Biochemist: The target is a bacterial type II toxin-antitoxin system toxin of the RelE/ParE family: MRVELSAYVEPDLDEIAAYIAADHPARAVSFIDEIAERFKRIGENPRLYQVRPDIRPDMRLAVHGKYLIMFWILVDSVSIERVVHGSRNLVDLAYPEGHTGNA

The starting binder is this nanobody, numbered sequentially along its chain: EVQLVESGGGLVQPGGSLRLSCAASGVTFRTYATGWFRQAPGKGREFVAKHIDYGGSVRTNYADSVKGRFTISRDNAGNSVYLQMNSLRAEDTAVYYCLFLVRLLGGGFIIRLYWGQGTQVTVSS

Folding the sequences together gives this model.
């Protein structure tokens, strides 16, 4: 499936790249290359990843080291929503306009 | 593609000063980090100084051996980085390399690390 990136992914990756580059510029390059490859693999078999309805309906997670890739499946594409450290509040990140759900 | 052009090296007496420059050009990019490394004869490449600028937050770091003597700076308009080297010592003799960690603009999220070809600094009586 085609992989699309939300408007939040670029700022997420900028933050991660700058954080890693503070101590290890070469690792920042390799990490971002790994994430890009992971996006491709998600697009190839997106249904292999567990649905996490406790975060948001139809949201799925892929684990990459200490980071999580939050995504969901659209009609003809995969939408990558966020790339974040696993310690972050995932519900807040899944609902940037605020959470009003009756989960 | 990004090209780096280094300049400002040369021969200087102990206690003297030099200013190294490194200019980046090529495809459109945004800079995450720049810095300087050096390599003395028979040794590995060692860290000298770095400048990280992300989202308006600026951090600089220096190797202990150069703190207080060397200053890294950057020209935002020209995509250039500088190393002001004061109170130079014989042990500062090395080939100095600049680096740029950049985001390439115009397709996907791609970051790359570029190294300059080096400029010789020699500190000798």
């Amino acid at each position: 499936m085609r992989v699309e990136l939300s408007a939040y992914v670029e700022p997420d990756l900028d933050e991660i790249a700058a954080y890693i580059a503070a101590d290890h510029p070469a690792r920042a390059v390799s990490f971002i290359d790994e994430i890009a490859e992971r996006f491709k693999r998600i697009g190839e078999n997106p249904r292999l990843y567990q649905v996490r309805p406790d975060i948001r309906p139809d949201m799925r997670l892929a684990v990459h080291g200490k980071y999580l890739i939050m995504f969901w499946i659209l009609v003809d594409s995969v939408s990558i929503e966020r790339v974040v450290h696993g310690s972050r509040n995932l519900v807040d990140l899944a609902y940037p306009e605020g959470h009003t759900g009756n989960a | 593609e990004v090209q780096l052009v280094e300049s400002g090296g040369g021969l200087v007496q102990p206690g003297g000063s030099l200013r190294l420059s490194c200019a980046a050009s090529g495809v459109t990019f945004r800079t995450y980090a720049t810095g300087w490394f050096r390599q003395a004869p028979g040794k590995g490449r060692e860290f000298v100084a770095k400048h990280i600028d992300y989202g308006g937050s600026v951090r600089t770091n220096y190797a202990d051996s150069v703190k207080g003597r060397f200053t890294i700076s950057r020209d935002n308009a020209g995509n250039s980085v500088y190393l002001q080297m004061n109170s130079l010592r014989a042990e500062d003799t090395a080939v100095y390399y600049c680096l740029f960690l950049v985001r390439l603009l115009g397709g996907g999220f791609i970051i790359r690390l570029y190294w300059g070809q080096g400029t010789q600094v020699t500190v000798s009586s």

Structural biologist: Every structure and every change in binding here comes from prediction, not measurement.

Biochemist: The first mutant is L113Y, in the binder's CDR3, where Leu113 rests against the target's Ala26. Is it predicted to outperform the starting design, our initial template?

Structural biologist: No, it underperforms, and no reliable binding pose emerges. Leucine makes a compact nonpolar contact with alanine's methyl group, and the longer, more rigid tyrosine may not fit the same space.

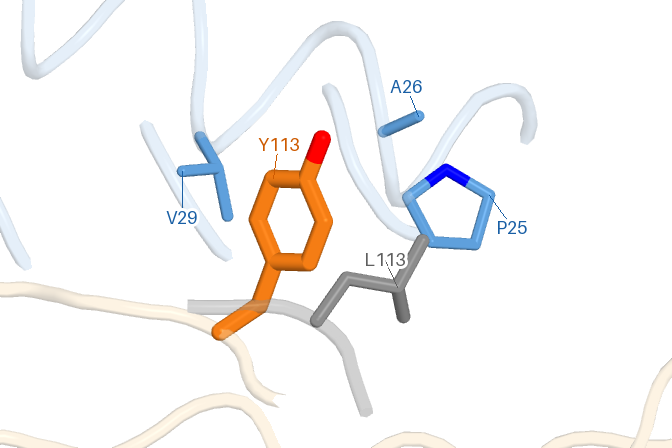
Close-up of L113Y near target Pro25, Ala26 and Val29, with the old side chain gray, the new one orange and the target's residues blue. Each close-up shows one of several predicted models, with close polar atoms joined by dashes; a bond that most other predictions lack is treated as absent in the text.

Biochemist: The binder's Phe109, also in CDR3, packs against the target's Glu10, Leu13, Asp14 and Ile32. How does F109M alter the modelled interaction?

Structural biologist: It is greatly diminished, and the mutant cannot be placed with confidence. Methionine is hydrophobic too, but its flexible chain probably cannot replace a flat ring spanning four target residues.

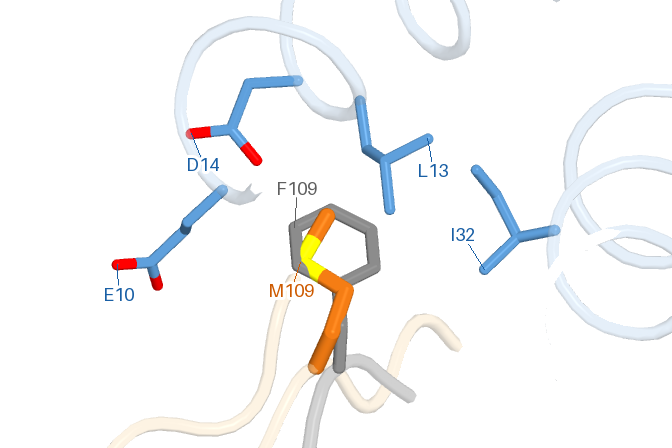
F109M beside target Glu10, Leu13, Asp14 and Ile32.

Biochemist: Nearby, the binder's Ile111 lies against the target's Val29 and Ile32. Should I111P be considered a downgrade?

Structural biologist: Yes, a large predicted downgrade, with no dependable pose. Proline offers less reach toward that hydrophobic patch and restricts the backbone, so it may both lose packing and distort CDR3.

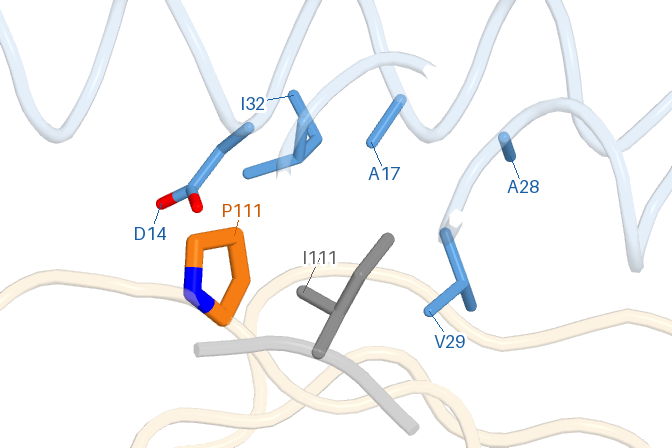
I111P with target residues including Ala28, Val29 and Ile32.

Biochemist: Take F109N, replacing the ring that covers the target's Leu13 and Ile32. Does that push the expected affinity up or down?

Structural biologist: Far down, and the binding mode is uncertain. Asparagine is small and polar, so it would likely leave those greasy side chains poorly covered. The template keeps Phe109.

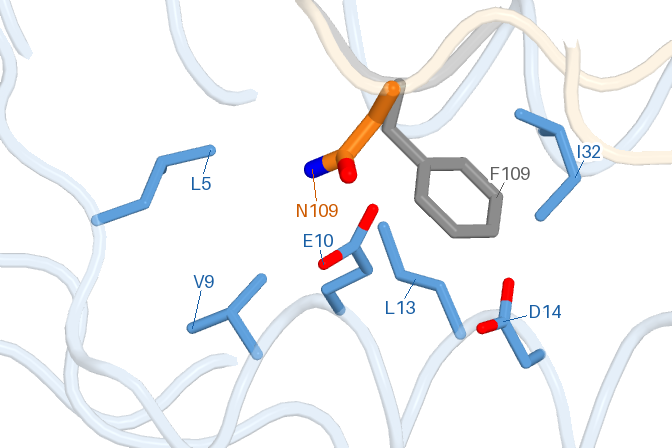
F109N among target residues including Glu10, Leu13, Asp14 and Ile32.

Biochemist: In CDR2, the binder's Arg59 only grazes the target's Ala22. Does R59M bind better than the template in the predictions?

Structural biologist: No, they perform alike. Methionine brushes Ala22 just as lightly. This position seems too peripheral for its charge to matter much, and the template retains arginine.

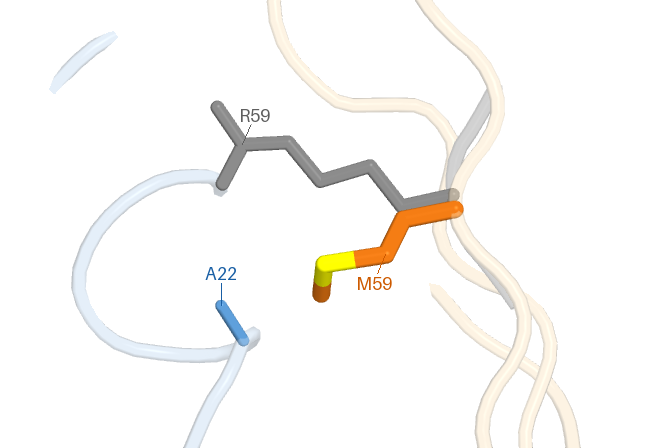
R59M next to target Ala22.

Biochemist: In CDR1, the binder's Tyr32 hydrogen-bonds to the target's Asp14 and packs against both Asp14 and Ala17. What does Y32S do to the computed interaction?

Structural biologist: It weakens it sharply, leaving no trustworthy pose. Serine has a hydroxyl too, but presumably holds it too close to the backbone to reach Asp14, and it has no ring for packing.

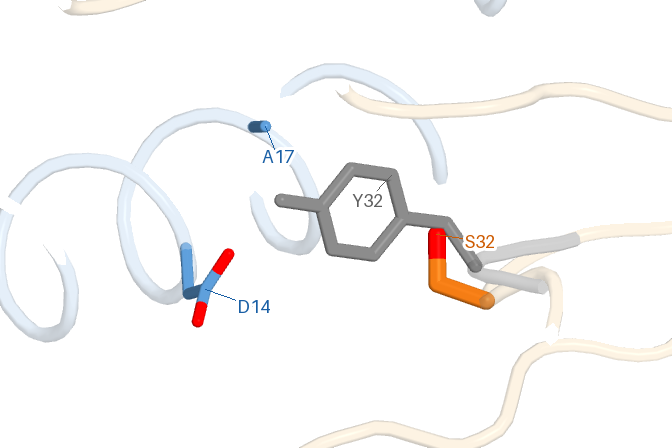
Y32S overlaid on the template's pose, with target Asp14 and Ala17.

Biochemist: The binder's Arg103, in CDR3, lies along the target's Glu10 and forms a salt bridge with it. Would R103Y be a step down?

Structural biologist: Yes, a steep one in the predictions, and the complex has no well-defined arrangement. Neutral tyrosine cannot form a salt bridge, and positive charge probably matters beside this acidic stretch of helix.

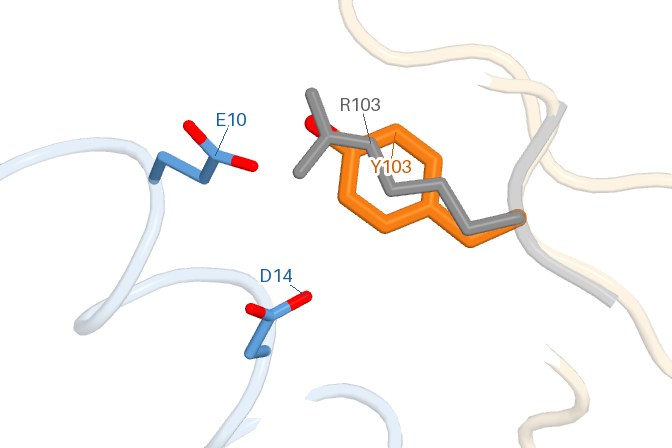
R103Y overlaid on the template's pose, with target Glu10 and Asp14.

Biochemist: Back to the binder's Tyr32, with its hydrogen bond to Asp14 and packing on Ala17. Which way does Y32Q move the predicted affinity?

Structural biologist: Down, by a lot, with no convincing pose. Glutamine reaches farther than serine and can donate a hydrogen bond, but it may lack the rigidity and shape that position tyrosine's hydroxyl.

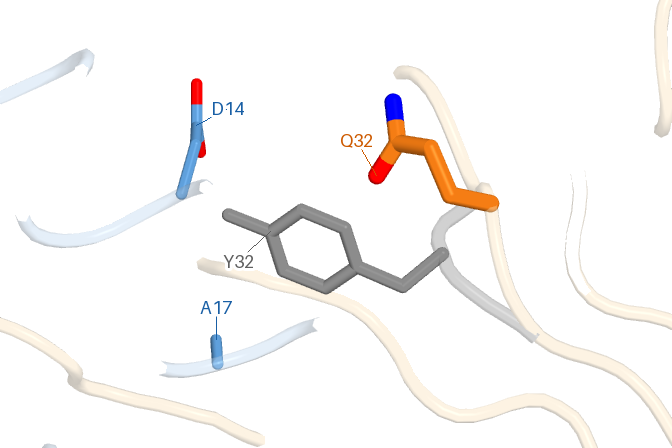
Y32Q overlaid on the template's pose, with target Asp14 and Ala17.

Biochemist: The binder's Tyr54, in CDR2, sits against the target's Asp14, Glu15 and Ala18. Is Y54I expected to beat the template?

Structural biologist: Yes, it outperforms. Isoleucine keeps the packing on Asp14 and Ala18 and gives up Glu15. A compact aliphatic group may sit more comfortably over Ala18, though the contacts alone do not explain the gain. Y54I joins the template.

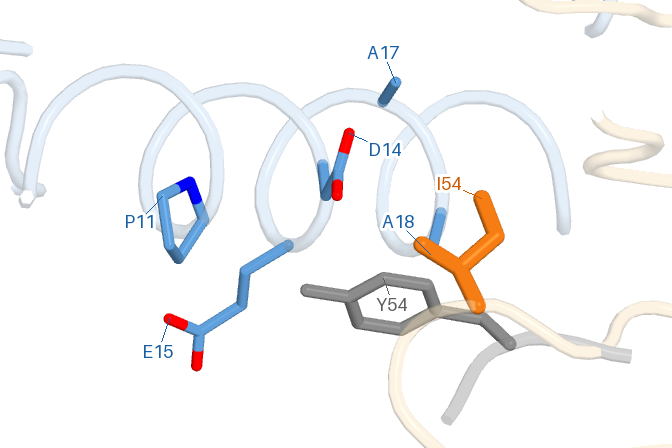
Y54I with target residues including Asp14, Glu15 and Ala18.

Biochemist: On that new template, Phe109 still contacts the target's Glu10, Leu13, Asp14 and Ile32. How does F109H change the modelled interaction?

Structural biologist: It is much diminished, and the nanobody's placement is unclear. Histidine is aromatic, but its smaller, more polar ring is probably a poor partner for Leu13 and Ile32.

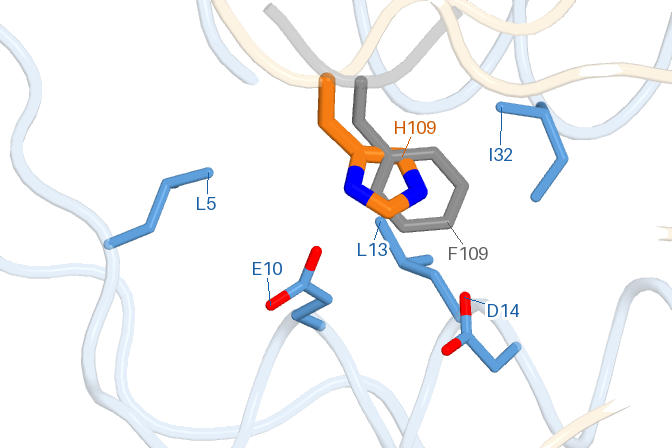
F109H near target Glu10, Leu13, Asp14 and Ile32.

Biochemist: And F109Y, replacing the same phenylalanine against those four target residues? Should I count it as a downgrade?

Structural biologist: No, a large predicted upgrade. Tyrosine keeps all four packing contacts and adds hydrogen bonds to both the side chain and backbone of Asp14. Elsewhere, the binder's Arg30 loses its salt bridge to Asp14, and Arg103 stops packing on Glu10 while keeping its salt bridge. The added hydroxyl seems to more than repay those losses by anchoring a ring that already fits. The template now carries Y54I and F109Y.

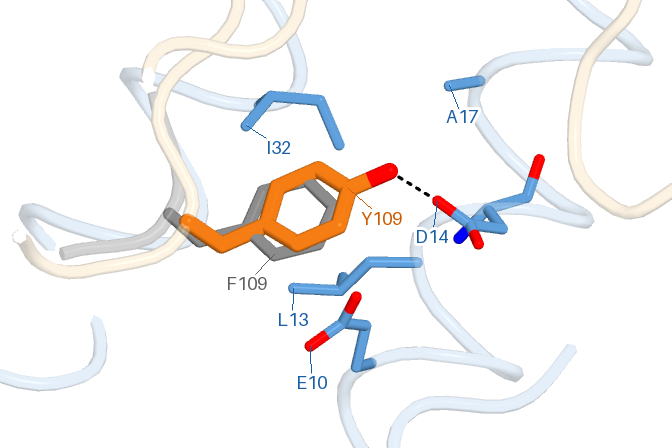
F109Y with target Glu10, Leu13, Asp14, Ala17 and Ile32.

Biochemist: In this template, the binder's Tyr32 has just its hydrogen bond to the target's Asp14. Does Y32N raise or lower the expected affinity?

Structural biologist: It lowers it greatly, although Asn32 still hydrogen-bonds to Asp14 and also packs against it. The binder's Ile52, Ile54 and Leu99 gain contacts with Ala18, Glu15 and Pro25, respectively, while Ile111 loses Ala28 and Leu113 loses Ala26. Perhaps the shorter side chain makes its bond at the expense of CDR3's fit. A hydrogen bond alone appears insufficient.

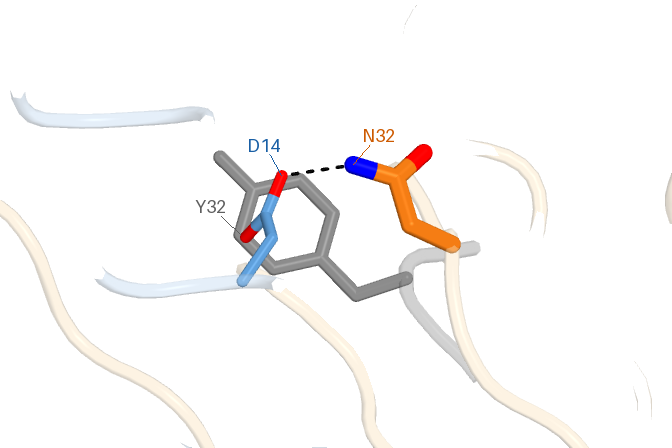
Y32N and target Asp14, with the template overlaid on the mutant's pose.

Biochemist: The binder's Tyr109 combines packing on Glu10, Leu13, Asp14 and Ile32 with hydrogen bonds to Asp14. Does Y109E outdo it in the predictions?

Structural biologist: No, it falls far short, and no pose is credible. Glutamate removes the ring and would bring negative charge between the target's Glu10 and Asp14, probably adding repulsion to the lost packing.

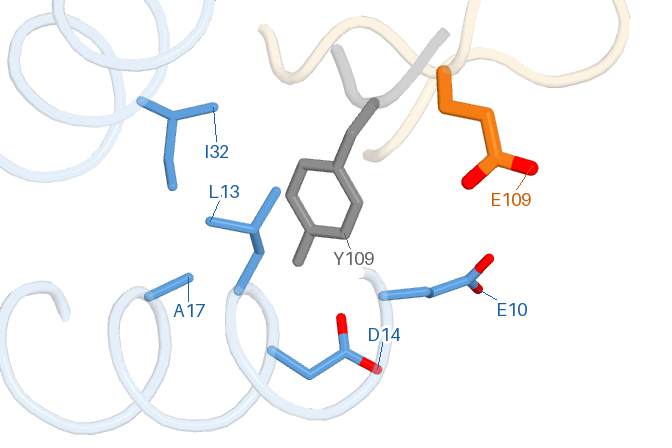
Y109E overlaid on the template's pose, with target Glu10, Leu13, Asp14, Ala17 and Ile32.

Biochemist: The binder's Arg30, in CDR1, now has no persistent contact with the target. What is the computed effect of R30K?

Structural biologist: It leaves the interaction essentially unaltered. Lysine makes no lasting contact either and preserves the charge, so there seems little to gain or lose. Arg30 stays.

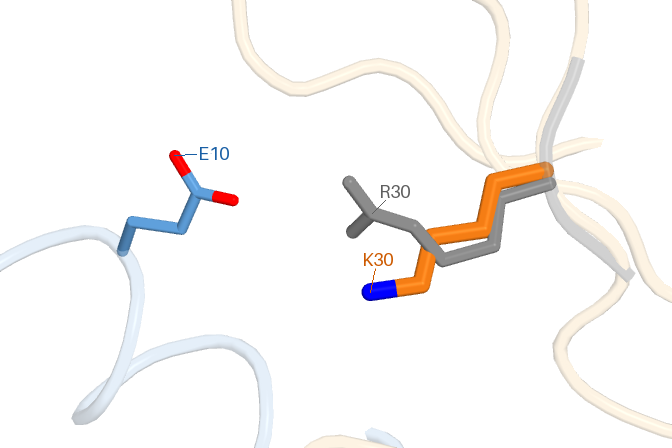
R30K shown with target Glu10.

Biochemist: Consider Y32F, at the binder tyrosine that hydrogen-bonds to the target's Asp14. Is that a downgrade from the template?

Structural biologist: Yes, a large one as modelled. Phe32 packs on Asp14 and Ala17 but cannot make the hydrogen bond, and the pose shifts. The binder's Lys50 loses its hydrogen bond to the Ala22 backbone, Ile111 loses Ala28, and Ile54 trades Ala18 for Pro11. Phe37 picks up Pro25 and Ile52 picks up Ala18, apparently without compensating. Taken with the serine, glutamine and asparagine mutants, this suggests the position needs ring and hydroxyl together.

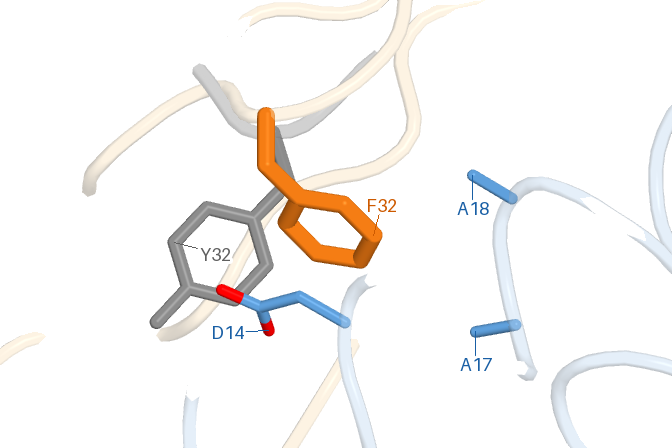
Y32F and target Asp14, Ala17 and Ala18, with the template overlaid on the mutant's pose.

Biochemist: What about Y109I, replacing the binder tyrosine that covers Leu13 and Ile32 and bonds to Asp14? Does the predicted affinity go up or down?

Structural biologist: Far down, with no secure placement on the target. Isoleucine cannot supply those hydrogen bonds, but phenylalanine managed without them, so shape probably matters too. As with methionine, hydrophobicity does not seem to replace a broad, flat ring.

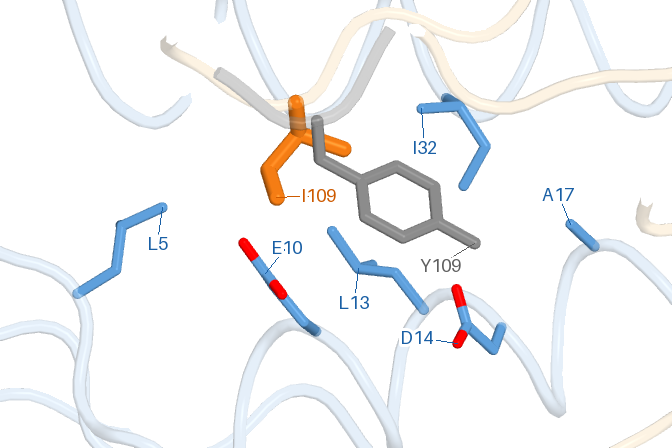
Y109I among target residues including Glu10, Leu13, Asp14 and Ile32.

Biochemist: The binder's Ile111 now nestles against the target's Ala28, Val29 and Ile32. Is I111Y expected to outperform the template?

Structural biologist: No, it underperforms by a wide margin, and its pose is unresolved. Tyrosine may be too bulky and too polar at its tip for this patch. With proline also faring poorly, a medium-sized aliphatic side chain looks the best fit.

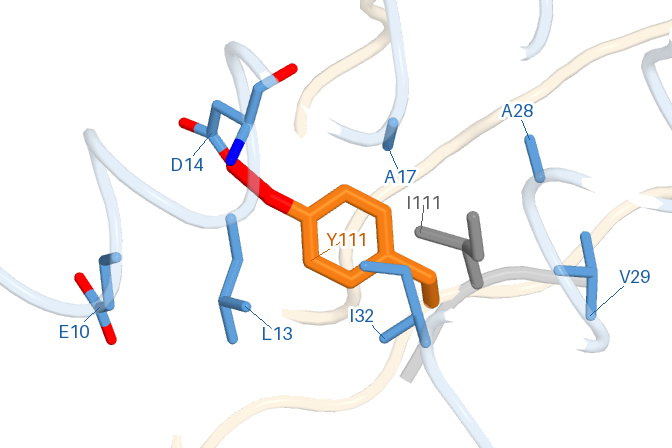
I111Y with target residues including Ala28, Val29 and Ile32.

Biochemist: Which design comes out best overall?

Structural biologist: The one carrying Y54I and F109Y. It is predicted to bind far better than the starting nanobody, with a confidently modelled interface. Its sequence is: EVQLVESGGGLVQPGGSLRLSCAASGVTFRTYATGWFRQAPGKGREFVAKHIDIGGSVRTNYADSVKGRFTISRDNAGNSVYLQMNSLRAEDTAVYYCLFLVRLLGGGYIIRLYWGQGTQVTVSS

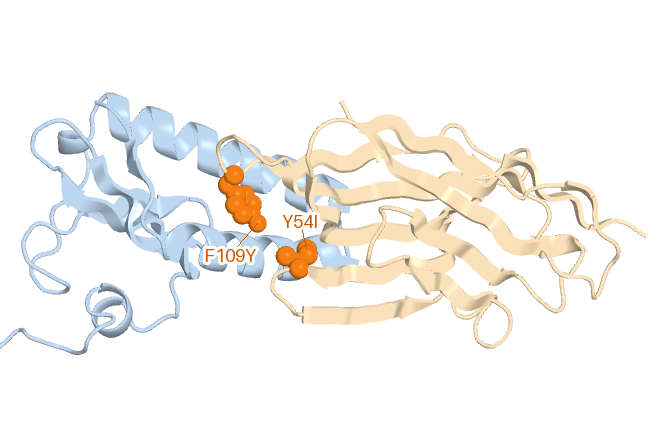
The whole final complex, with the target pale blue, the binder pale orange and the side chains that differ from the start as orange spheres.

Biochemist: So what does this target want from a binder?

Structural biologist: The predictions favor covering a hydrophobic patch on its helices while pairing with the acidic residues around it. At binder position 109 they want a six-membered aromatic ring against Leu13 and Ile32, preferably tyrosine, which also bonds to Asp14. Position 32 wants a second tyrosine bonding to that same aspartate. Position 103 favors arginine opposite Glu10, and the aliphatic Ile111 and Leu113 suit the surface formed by Pro25, Ala26, Ala28, Val29 and Ile32. At position 54, isoleucine is preferred to tyrosine over Ala18.

The model also has the binder's Arg112 pairing with Asp33, Lys50 bonding to the Ala22 backbone and Ile52 packing on Ala22, though no substitution tests them. Positions 30 and 59 tolerate the one change tried at each. The predictions argue against aliphatic, small polar or acidic side chains at 109, losing either ring or hydroxyl at 32, proline at 111, and tyrosine at 103, 111 or 113.